# A minibinder at the surface of yeast KSS1

The starting design is a 66-residue minibinder that lays its first helix across the target, with further contacts from its second helix and N-terminal loop. The target is KSS1, a mitogen-activated protein kinase from Saccharomyces cerevisiae. All structures and outcomes here are computed predictions, and none comes from an experiment.

Target sequence: MARTITFDIPSQYKLVDLIGEGAYGTVCSAIHKPSGIKVAIKKIQPFSKKLFVTRTIREIKLLRYFHEHENIISILDKVRPVSIDKLNAVYLVEELMETDLQKVINNQNSGFSTLSDDHVQYFTYQILRALKSIHSAQVIHRDIKPSNLLLNSNCDLKVCDFGLARCLASSSDSRETLVGFMTEYVATRWYRAPEIMLTFQEYTTAMDIWSCGCILAEMVSGKPLFPGRDYHHQLWLILEVLGTPSFEDFNQIKSKRAKEYIANLPMRPPLPWETVWSKTDLNPDMIDLLDKMLQFNPDKRISAAEALRHPYLAMYHDPSDEPEYPPLNLDDEFWKLDNKIMRPEEEEEVPIEMLKDMLYDELMKTME

Starting binder: MRKSGKLSPKLKKKLEKMSEEFKLVIIFIKVDSKSKGDDGDDGDDNDKMKNKLKKMIKSAKKEMKQ

The two are predicted to dock like this:
């Protein structure tokens, strides 16, 4: 029996193609008939789990907060449900992007699929311009990877998928591992910063910079930098390239098991990137930026704002056009609730119908 | 590209050339994905198109080095 995909959307949209399917969502391309503009329409059915509902609310709120940012995907329209009783699926209309960076890097048949240095500079700039804005709002994206970097033929790059993002609360509780943290481990580990594996619970904006560094390296080489098969292999691959941490950096590791693991490894010097990729003729400004992004110690890692000033990005850097956003208002009812749901012992106290009410309210808001 | 409206003429020209090359790359990705698993007449036409696109991309990269 063939499964049909049903979109209950306004007649002004004509569905064209299925773009993708996920655990609780479907994406189709569509045409907005009055304008002729192509869009992406996401059908999300999140009501089976509280965490899917919170991810949906988080996505909508953050994309609205960062609206009109050239390097962050925009919501163009939301389908307003007739009533809360008839809210069975969420429909978000977004910009249709032509490809993503994963597909660009994966073009294995071309033999020249490696991007030119000019493209690598410009794509890196746009990732960091988005991250400066996101981090200034005290938000961590947490899922920066090539498939979440959407691209158009004019070389515009837009960050998408804020469903796993975290807002840095002013409390120490923002460091705890919650049920959402376990969901996080199903994402590709190749872009995870070493502090995630070594400290188990610390999240800072520096983790997104590490991911950006891995992506810069992957654009240059055409291959994932640290393609670990599991948790230990991932750490091994990182240390194979970066070398044994300094005494200072080693002493900052909080987990005794991680310290013992590293202490029992052979002492290794860092590898030059020419050796890692068996290449000569690498741009030395790119190498310098990459080294600063891939610092083992997150406290020593370059920030997005500092990286935008780096010589590698000088062609595109414009300090008057790299916006910052105010920190999110964490007094908001949803953000207070979202912090609670990240703790397993408090998740059971929040009924899913309360979350559905919040999602309904978010959908009924007019254009920001 | 809202940012391009404030860029120098030299940078605007460079971005236009980068966009022309990248458009060919995106088209190549689409053609390459269609030829996967295709063993009919369309497969031969896709191979000819891929070779043409490779030549056009090389030419576009050459002009960017000027």
């Amino acid at each position: 029996m063939a499964r049909t995909i049903t979109f209950d959307i306004p007649s002004q949209y004509k569905l064209v193609d299925l773009i993708g399917e996920g655990a609780y969502g479907t994406v189709c391309s569509a045409i907005h008939k009055p304008s002729g503009i192509k869009v992406a329409i996401k059908k999300i059915q999140p009501f089976s789990k509280k965490l899917f509902v919170t991810r949906t609310i988080r996505e909508i709120k953050l994309l609205r907060y960062f609206h009109e940012h050239e390097n962050i995907i925009s919501i163009l329209d939301k389908v307003r449900p007739v009533s809360i009783d008839k809210l069975n699926a969420v429909y978000l209309v977004e910009e249709l992007m032509e490809t993503d960076l994963q597909k660009v890097i994966n073009n294995q048949n071309s033999g020249f699929s490696t991007l030119s240095d000019d493209h690598v500079q410009y794509f890196t700039y746009q990732i960091l311009r988005a991250l400066k804005s996101i981090h200034s709002a005290q938000v961590i994206h947490r899922d920066i990877k090539p498939s979440n970097l959407l691209l158009n033929s004019n070389c515009d790059l837009k960050v998408c998928d804020f469903g796993l993002a975290r807002c840095l609360a002013s409390s120490s509780d923002s460091r705890e591992t919650l049920v959402g943290f376990m969901t996080e481990y199903v994402a590709t580990r190749w872009y995870r910063a070493p502090e995630i594996m070594l400290t188990f619970q610390e999240y800072t904006t520096a983790m997104d910079i590490w991911s950006c560094g891995c992506i810069l390296a992957e654009m240059v080489s055409g291959k994932p930098l640290f393609p670990g098969r599991d948790y230990h292999h991932q750490l091994w691959l990182i240390l194979e390239v970066l070398g044994t941490p300094s005494f200072e950096d080693f002493n900052q590791i909080k987990s005794k098991r991680a310290k013992e693991y590293i202490a029992n490894l052979p002492m290794r010097p860092p590898l030059p990137w020419e050796t890692v990729w068996s290449k000569t003729d690498l741009n030395p400004d790119m190498i310098d930026l990459l080294d600063k992004m891939l610092q083992f110690n997150p406290d020593k890692r370059i920030s997005a704002a500092e990286a935008l000033r780096h010589p590698y990005l000088a062609m595109y850097h414009d300090p008057s056009d790299e916006p910052e956003y105010p920190p999110l208002n964490l007094d908001d009812e949803f953000w207070k609730l979202d912090n609670k749901i990240m703790r397993p012992e408090e998740e059971e106290e929040v009924p899913i119908e309360m979350l559905k009410d919040m999602l309904y309210d978010e959908l009924m808001k007019t254009m920001e | 590209m809202r940012k391009s409206g404030k860029l120098s003429p030299k940078l605007k020209k460079k971005l236009e050339k980068m966009s022309e090359e990248f458009k060919l790359v995106i088209i190549f990705i689409k053609v390459d994905s269609k030829s996967k698993g295709d063993d009919g007449d369309d497969g031969d036409d896709n191979d000819k198109m891929k070779n043409k696109l490779k030549k056009m991309i090389k030419s576009a990269k050459k002009e960017m080095k000027q």

Each design makes replacements in the current lead, which at first is the starting binder.

## The first helix and its flanks

Binder E21 rests against target H119. Is the design predicted to be a worse binder after E21M?

Result: No, it is predicted to bind better and becomes the current lead. M21 still touches H119, where a flexible nonpolar chain may fit more comfortably than a carboxylate. Binder K58 also gains target F112, while binder K61 reaches target S116 and shifts its hydrogen bond from the backbone of T114 to that of L115.

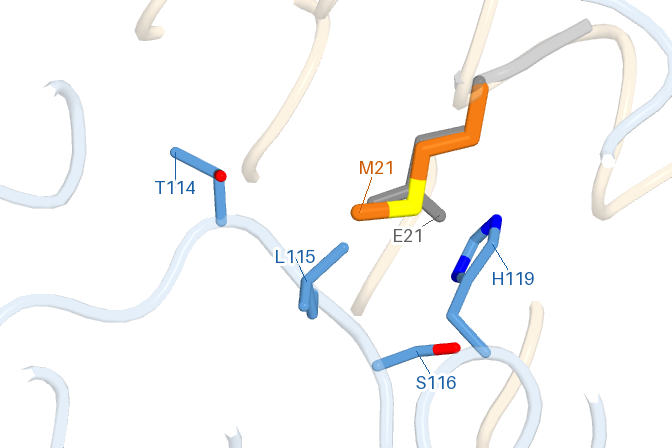
E21M beside target T114, L115, S116 and H119, with the old side chain gray, the new one orange and the target blue. Dashes in these pictures mark polar contacts in a single prediction; some don't hold up in repeat predictions, and the text doesn't count them.

Binder L15 touches target Y122, and binder F28 touches target N107. Would L15M with F28E help or hurt the modelled interaction?

Result: Hurt, so neither is kept. M15 adds target Y316, while E28 hydrogen-bonds to target N107 and S113 and meets F112, which binder K58 loses. Stripping water from a carboxylate may cost more than these bonds return, but either replacement could be responsible.

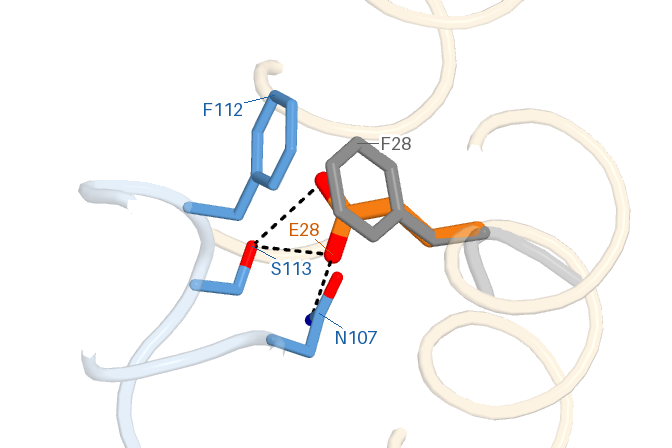
F28E with target N107, F112 and S113.

Binder F22 sits among target V104, H119, F123, L151, N152, S153 and C155. Does F22K strengthen or weaken the predicted complex?

Result: It weakens it greatly, leaving no reliable binding pose. The likely reason is that lysine brings a charge into a largely nonpolar pocket.

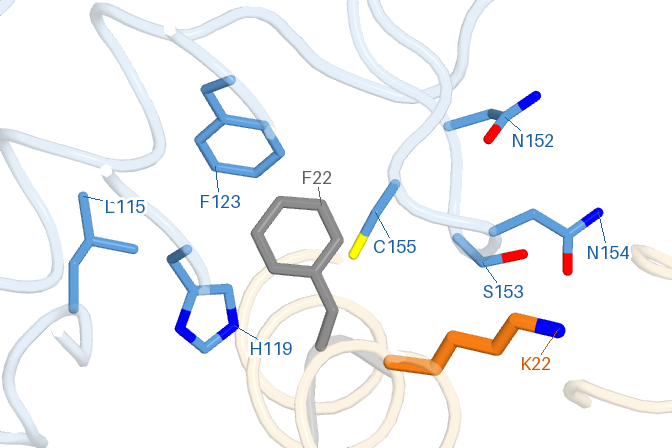
F22K with target H119, F123, N152, S153 and C155.

Early in the first helix, binder L11 lies against target M315 and Y316. Can L11Q be regarded as beneficial for predicted engagement?

Result: No, it is inconsequential and is not adopted here. Q11 hydrogen-bonds to the backbone of M315, perhaps offsetting the lost nonpolar contact.

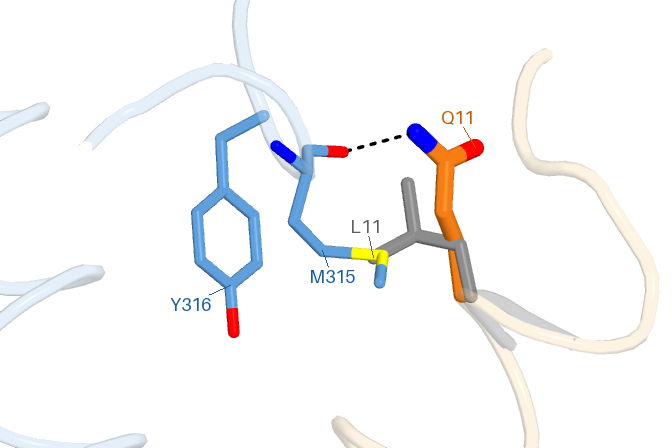
L11Q beside target M315 and Y316.

Binder M18 touches target D118, H119 and Y122, and its backbone hydrogen-bonds to H119, which binder M21 also touches. Is M18E with M21K expected to hurt or help binding?

Result: It hurts severely, and the binder cannot be placed with confidence. Both nonpolar side chains become charged, and E18 might be repelled by D118, though the two effects cannot be separated.

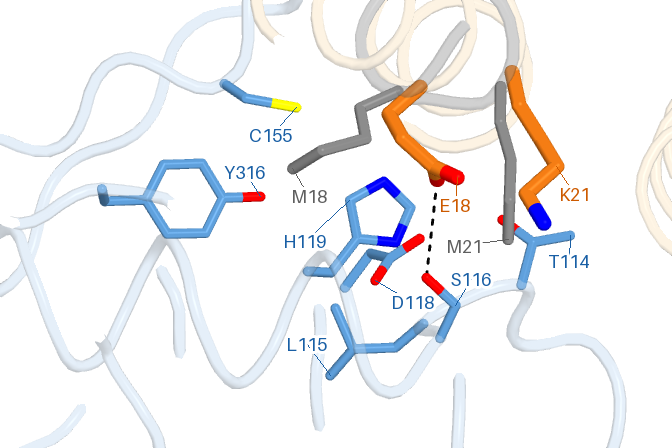
M18E and M21K near target L115, D118, H119 and Y316.

## The second helix and the target's F112 loop

Binder K58 leans on target F112. Is predicted binding worse after K58R than in the current lead?

Result: No, it is about the same, and K58 stays. Arginine keeps the contact, suggesting that either long, positive side chain can lie against this ring.

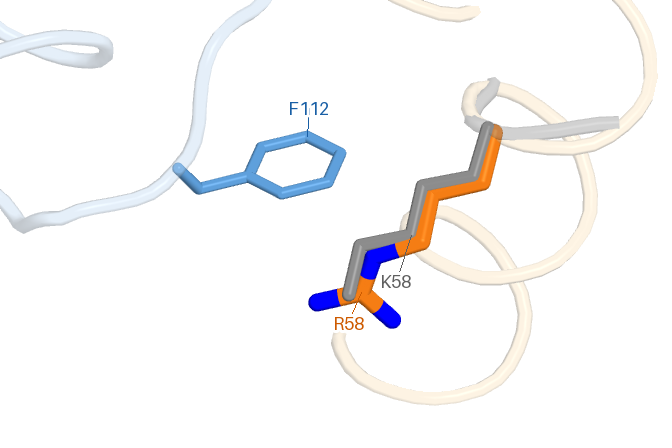
K58R beside target F112.

## Around the target's F123 and N154

Binder F22 occupies the pocket by target F123, while binder I29, two turns along, touches target K103, V104 and N107. Would F22L with I29Y help or hurt the computed interaction?

Result: Hurt, and the pair is dropped. L22 reaches only target V104, S153 and C155, Y29 keeps only K103, and binder I26 loses target E98. Tyrosine may fit poorly where isoleucine sat, although this design alone cannot assign the blame.

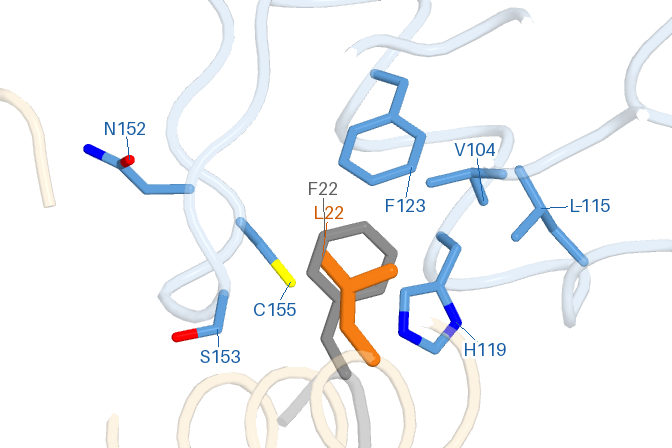
F22L with target V104, F123, S153 and C155.

Now the pocket residue F22 changes while binder I29 stays. Does F22L alone strengthen or weaken the modelled complex?

Result: It does neither, and F22 is retained. L22 touches just target S153 and C155, while binder V25 gains target V104. A smaller hydrophobic residue apparently suffices, which points to I29Y, alone or in combination, as the previous design's problem.

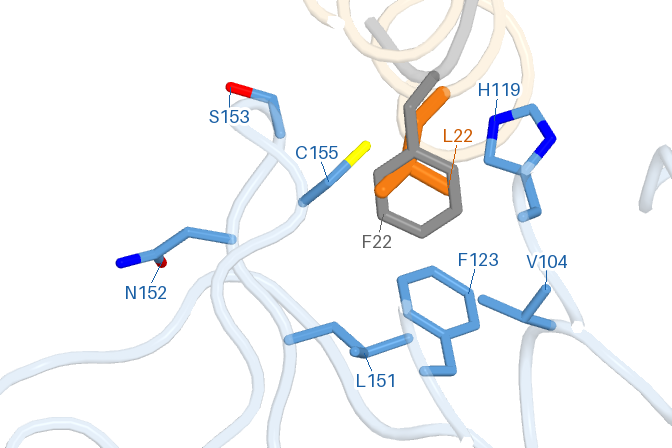
F22L with target V104, F123, L151, S153 and C155.

Binder M1, in the N-terminal loop, touches target Q126, and binder S19 hydrogen-bonds to the backbone of target N154. Can M1H with S19A be expected to benefit engagement?

Result: No, it makes little difference and is not kept. H1 only grazes target E68, E70 and D321. A19 rests on N154 without the hydrogen bond, so that bond seems dispensable.

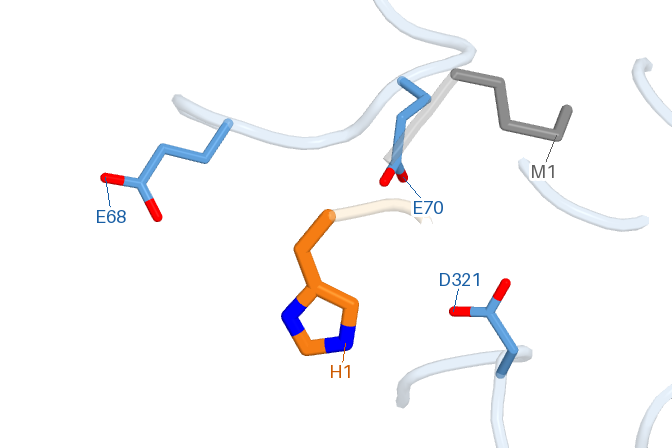
M1H near target E68, E70 and D321, with the old binder laid onto the new pose.

Binder F22 and I29 flank target V104, with F22 also touching target F123 and I29 touching target K103 and N107. Does F22A with I29M hurt or help predicted binding?

Result: It hurts greatly, and no dependable pose emerges. Alanine probably leaves empty a space that leucine can adequately fill, though I29M may contribute.

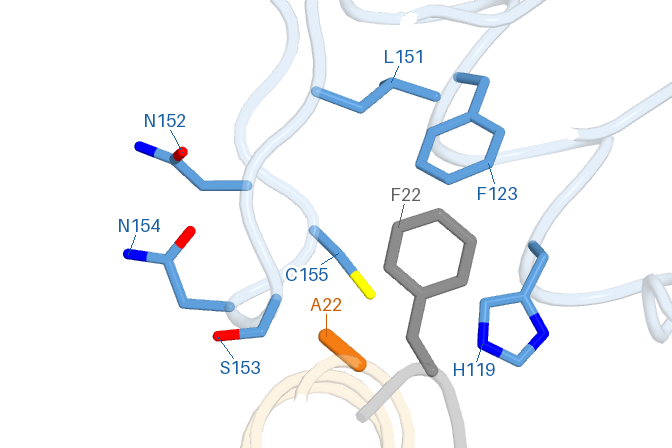
F22A laid onto the earlier design's pose, with target H119, F123, L151 and C155.

## The target's D118 helix and the binder's periphery

Binder M18 lies against target D118, H119 and Y122, and binder F28 against target N107. Is the design a worse binder in the prediction after M18L with F28A?

Result: Yes, so the current lead stands. L18 keeps methionine's partners and A28 touches target F112, but the second helix loses contacts with target F112, L115 and D118. Leucine's branching or the missing ring may change how the helices settle.

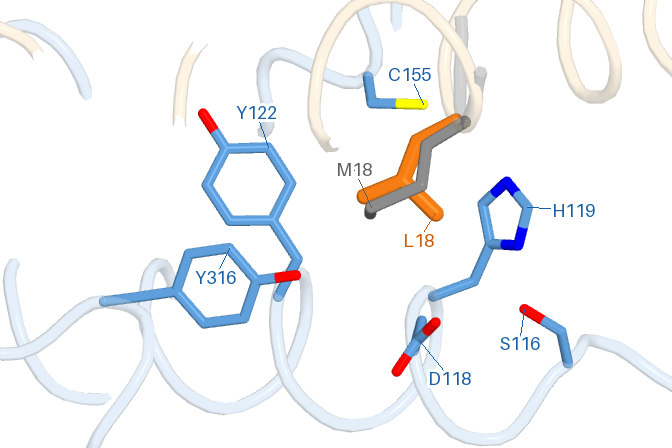
M18L with target D118, H119 and Y122.

The next design changes only binder M18, on that same target patch of D118, H119 and Y122. Would M18R help or hurt the predicted interaction?

Result: Hurt, and M18 stays. R18 reaches target C155 and hydrogen-bonds to target Y316, but binder K14 loses its salt bridge to D118, and binder L15 trades Y122 for Y316. The larger, charged side chain seems to gain contacts at its neighbors' expense.

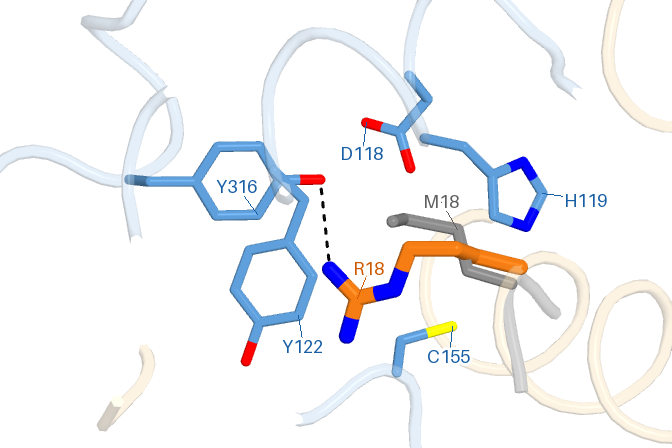
M18R with target D118, H119, Y122, C155 and Y316.

Binder R2, in the loop, brushes target D321, while binder S35, in the first helix, has no lasting target contact. Does R2K with S35R count as beneficial for modelled engagement?

Result: No, it is inconsequential and is not carried forward. K2 skims target E70 and R35 finds no steady partner, so both positions are probably too peripheral to matter much.

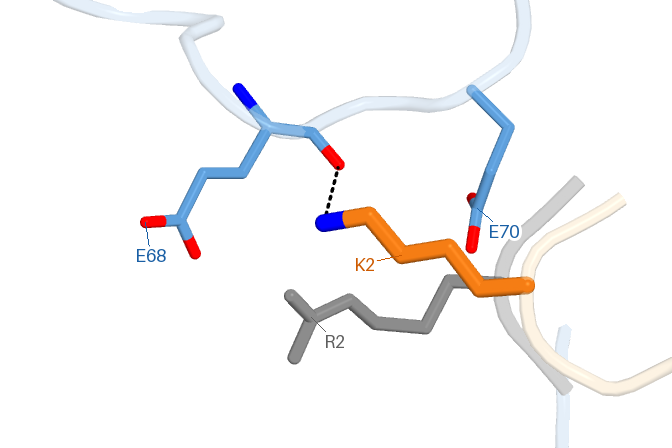
R2K near target E68 and E70.

## Beside the target's S153

Binder I26, a turn beyond F22, touches target E98, T99 and S153. Does I26K strengthen or weaken the computed complex?

Result: It weakens it sharply, leaving the binder's placement uncertain. Although E98 offers an opposite charge, the site may need isoleucine's compact nonpolar shape and be too enclosed for lysine.

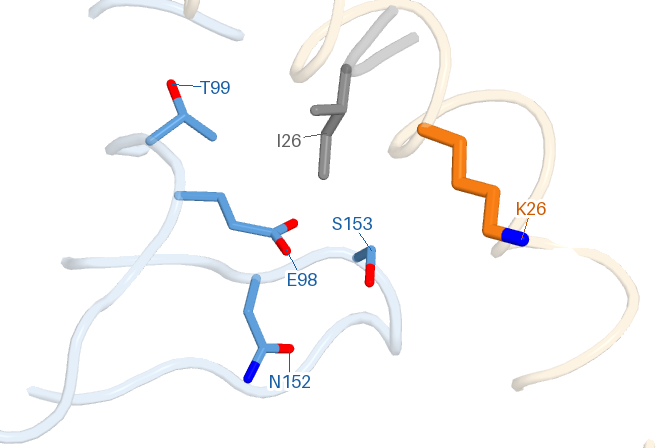
I26K with target E98, T99, N152 and S153.

Binder K23 also rests on target S153. Is K23R predicted to hurt or help binding?

Result: Neither, so K23 remains. R23 touches the same serine, and its larger charged tip appears to add nothing.

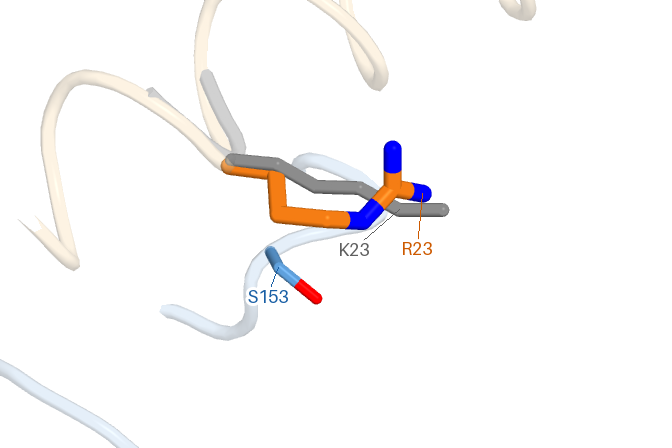
K23R beside target S153.

Binder F22, in its pocket, and neighboring K23 share target S153. Is the binder expected to be worse after F22Y with K23I?

Result: Yes, far worse, with no trustworthy pose. The pocket may lack room or a partner for tyrosine's hydroxyl, but losing lysine at position 23 could also matter.

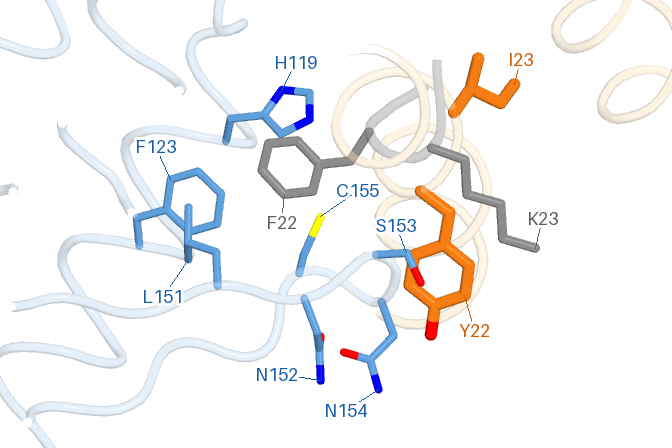
F22Y and K23I with target H119, F123, L151, S153 and C155.

## Near the target's M315 and S116

Binder L11 touches target M315 and Y316, while binder M64, late in the second helix, touches target S116, D118 and H119. Would L11Q with M64L help or hurt the modelled interaction?

Result: Help, and this design becomes the current lead. Q11 again hydrogen-bonds to the M315 backbone, while L64 only grazes methionine's former partners. Since L11Q alone changes little, the gain presumably comes from M64L or the pairing. The contacts do not explain it.

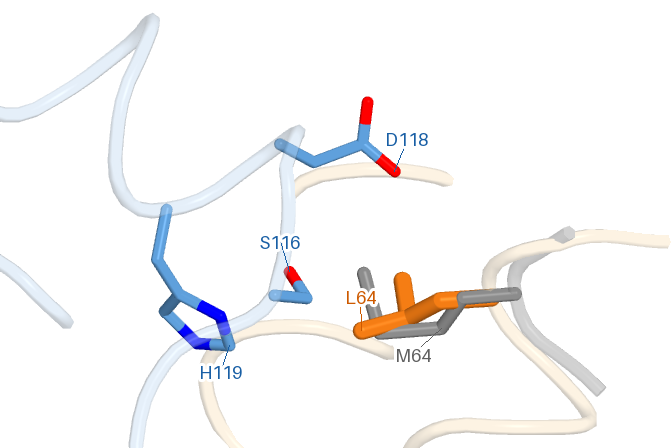
M64L with target S116, D118 and H119.

## The whole interface

The best design overall carries L11Q, E21M and M64L. It has a confidently modelled interface and is predicted to bind better than the start.

Final binder: MRKSGKLSPKQKKKLEKMSEMFKLVIIFIKVDSKSKGDDGDDGDDNDKMKNKLKKMIKSAKKELKQ

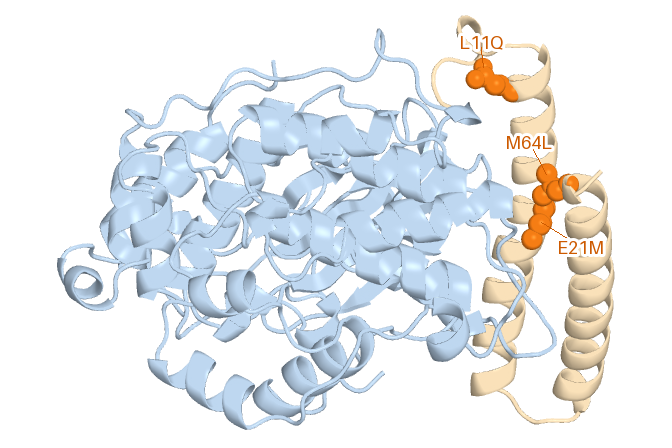
The final complex, with the target pale blue, the binder pale orange and the side chains changed by L11Q, E21M and M64L as orange spheres.

The predictions favor a nonpolar stripe along the binder's first helix. This means methionines at 18 and 21 against target H119, phenylalanine or leucine at 22 by target C155, and isoleucines at 26 and 29 against target T99 and V104 respectively. Binder F28 seems worth keeping, though it is only changed alongside other positions. Toward the edges, Q11 with L64 is favored as a pair, and either lysine or arginine serves at binder positions 23 and 58.

The predictions disfavor charge within the stripe, most clearly lysine at 22 or 26 and arginine at 18. Paired replacements also cast doubt on glutamate at 18, alanine or tyrosine at 22 and tyrosine at 29. An added hydrogen bond does not by itself bring better predicted binding, especially when neighboring contacts are lost.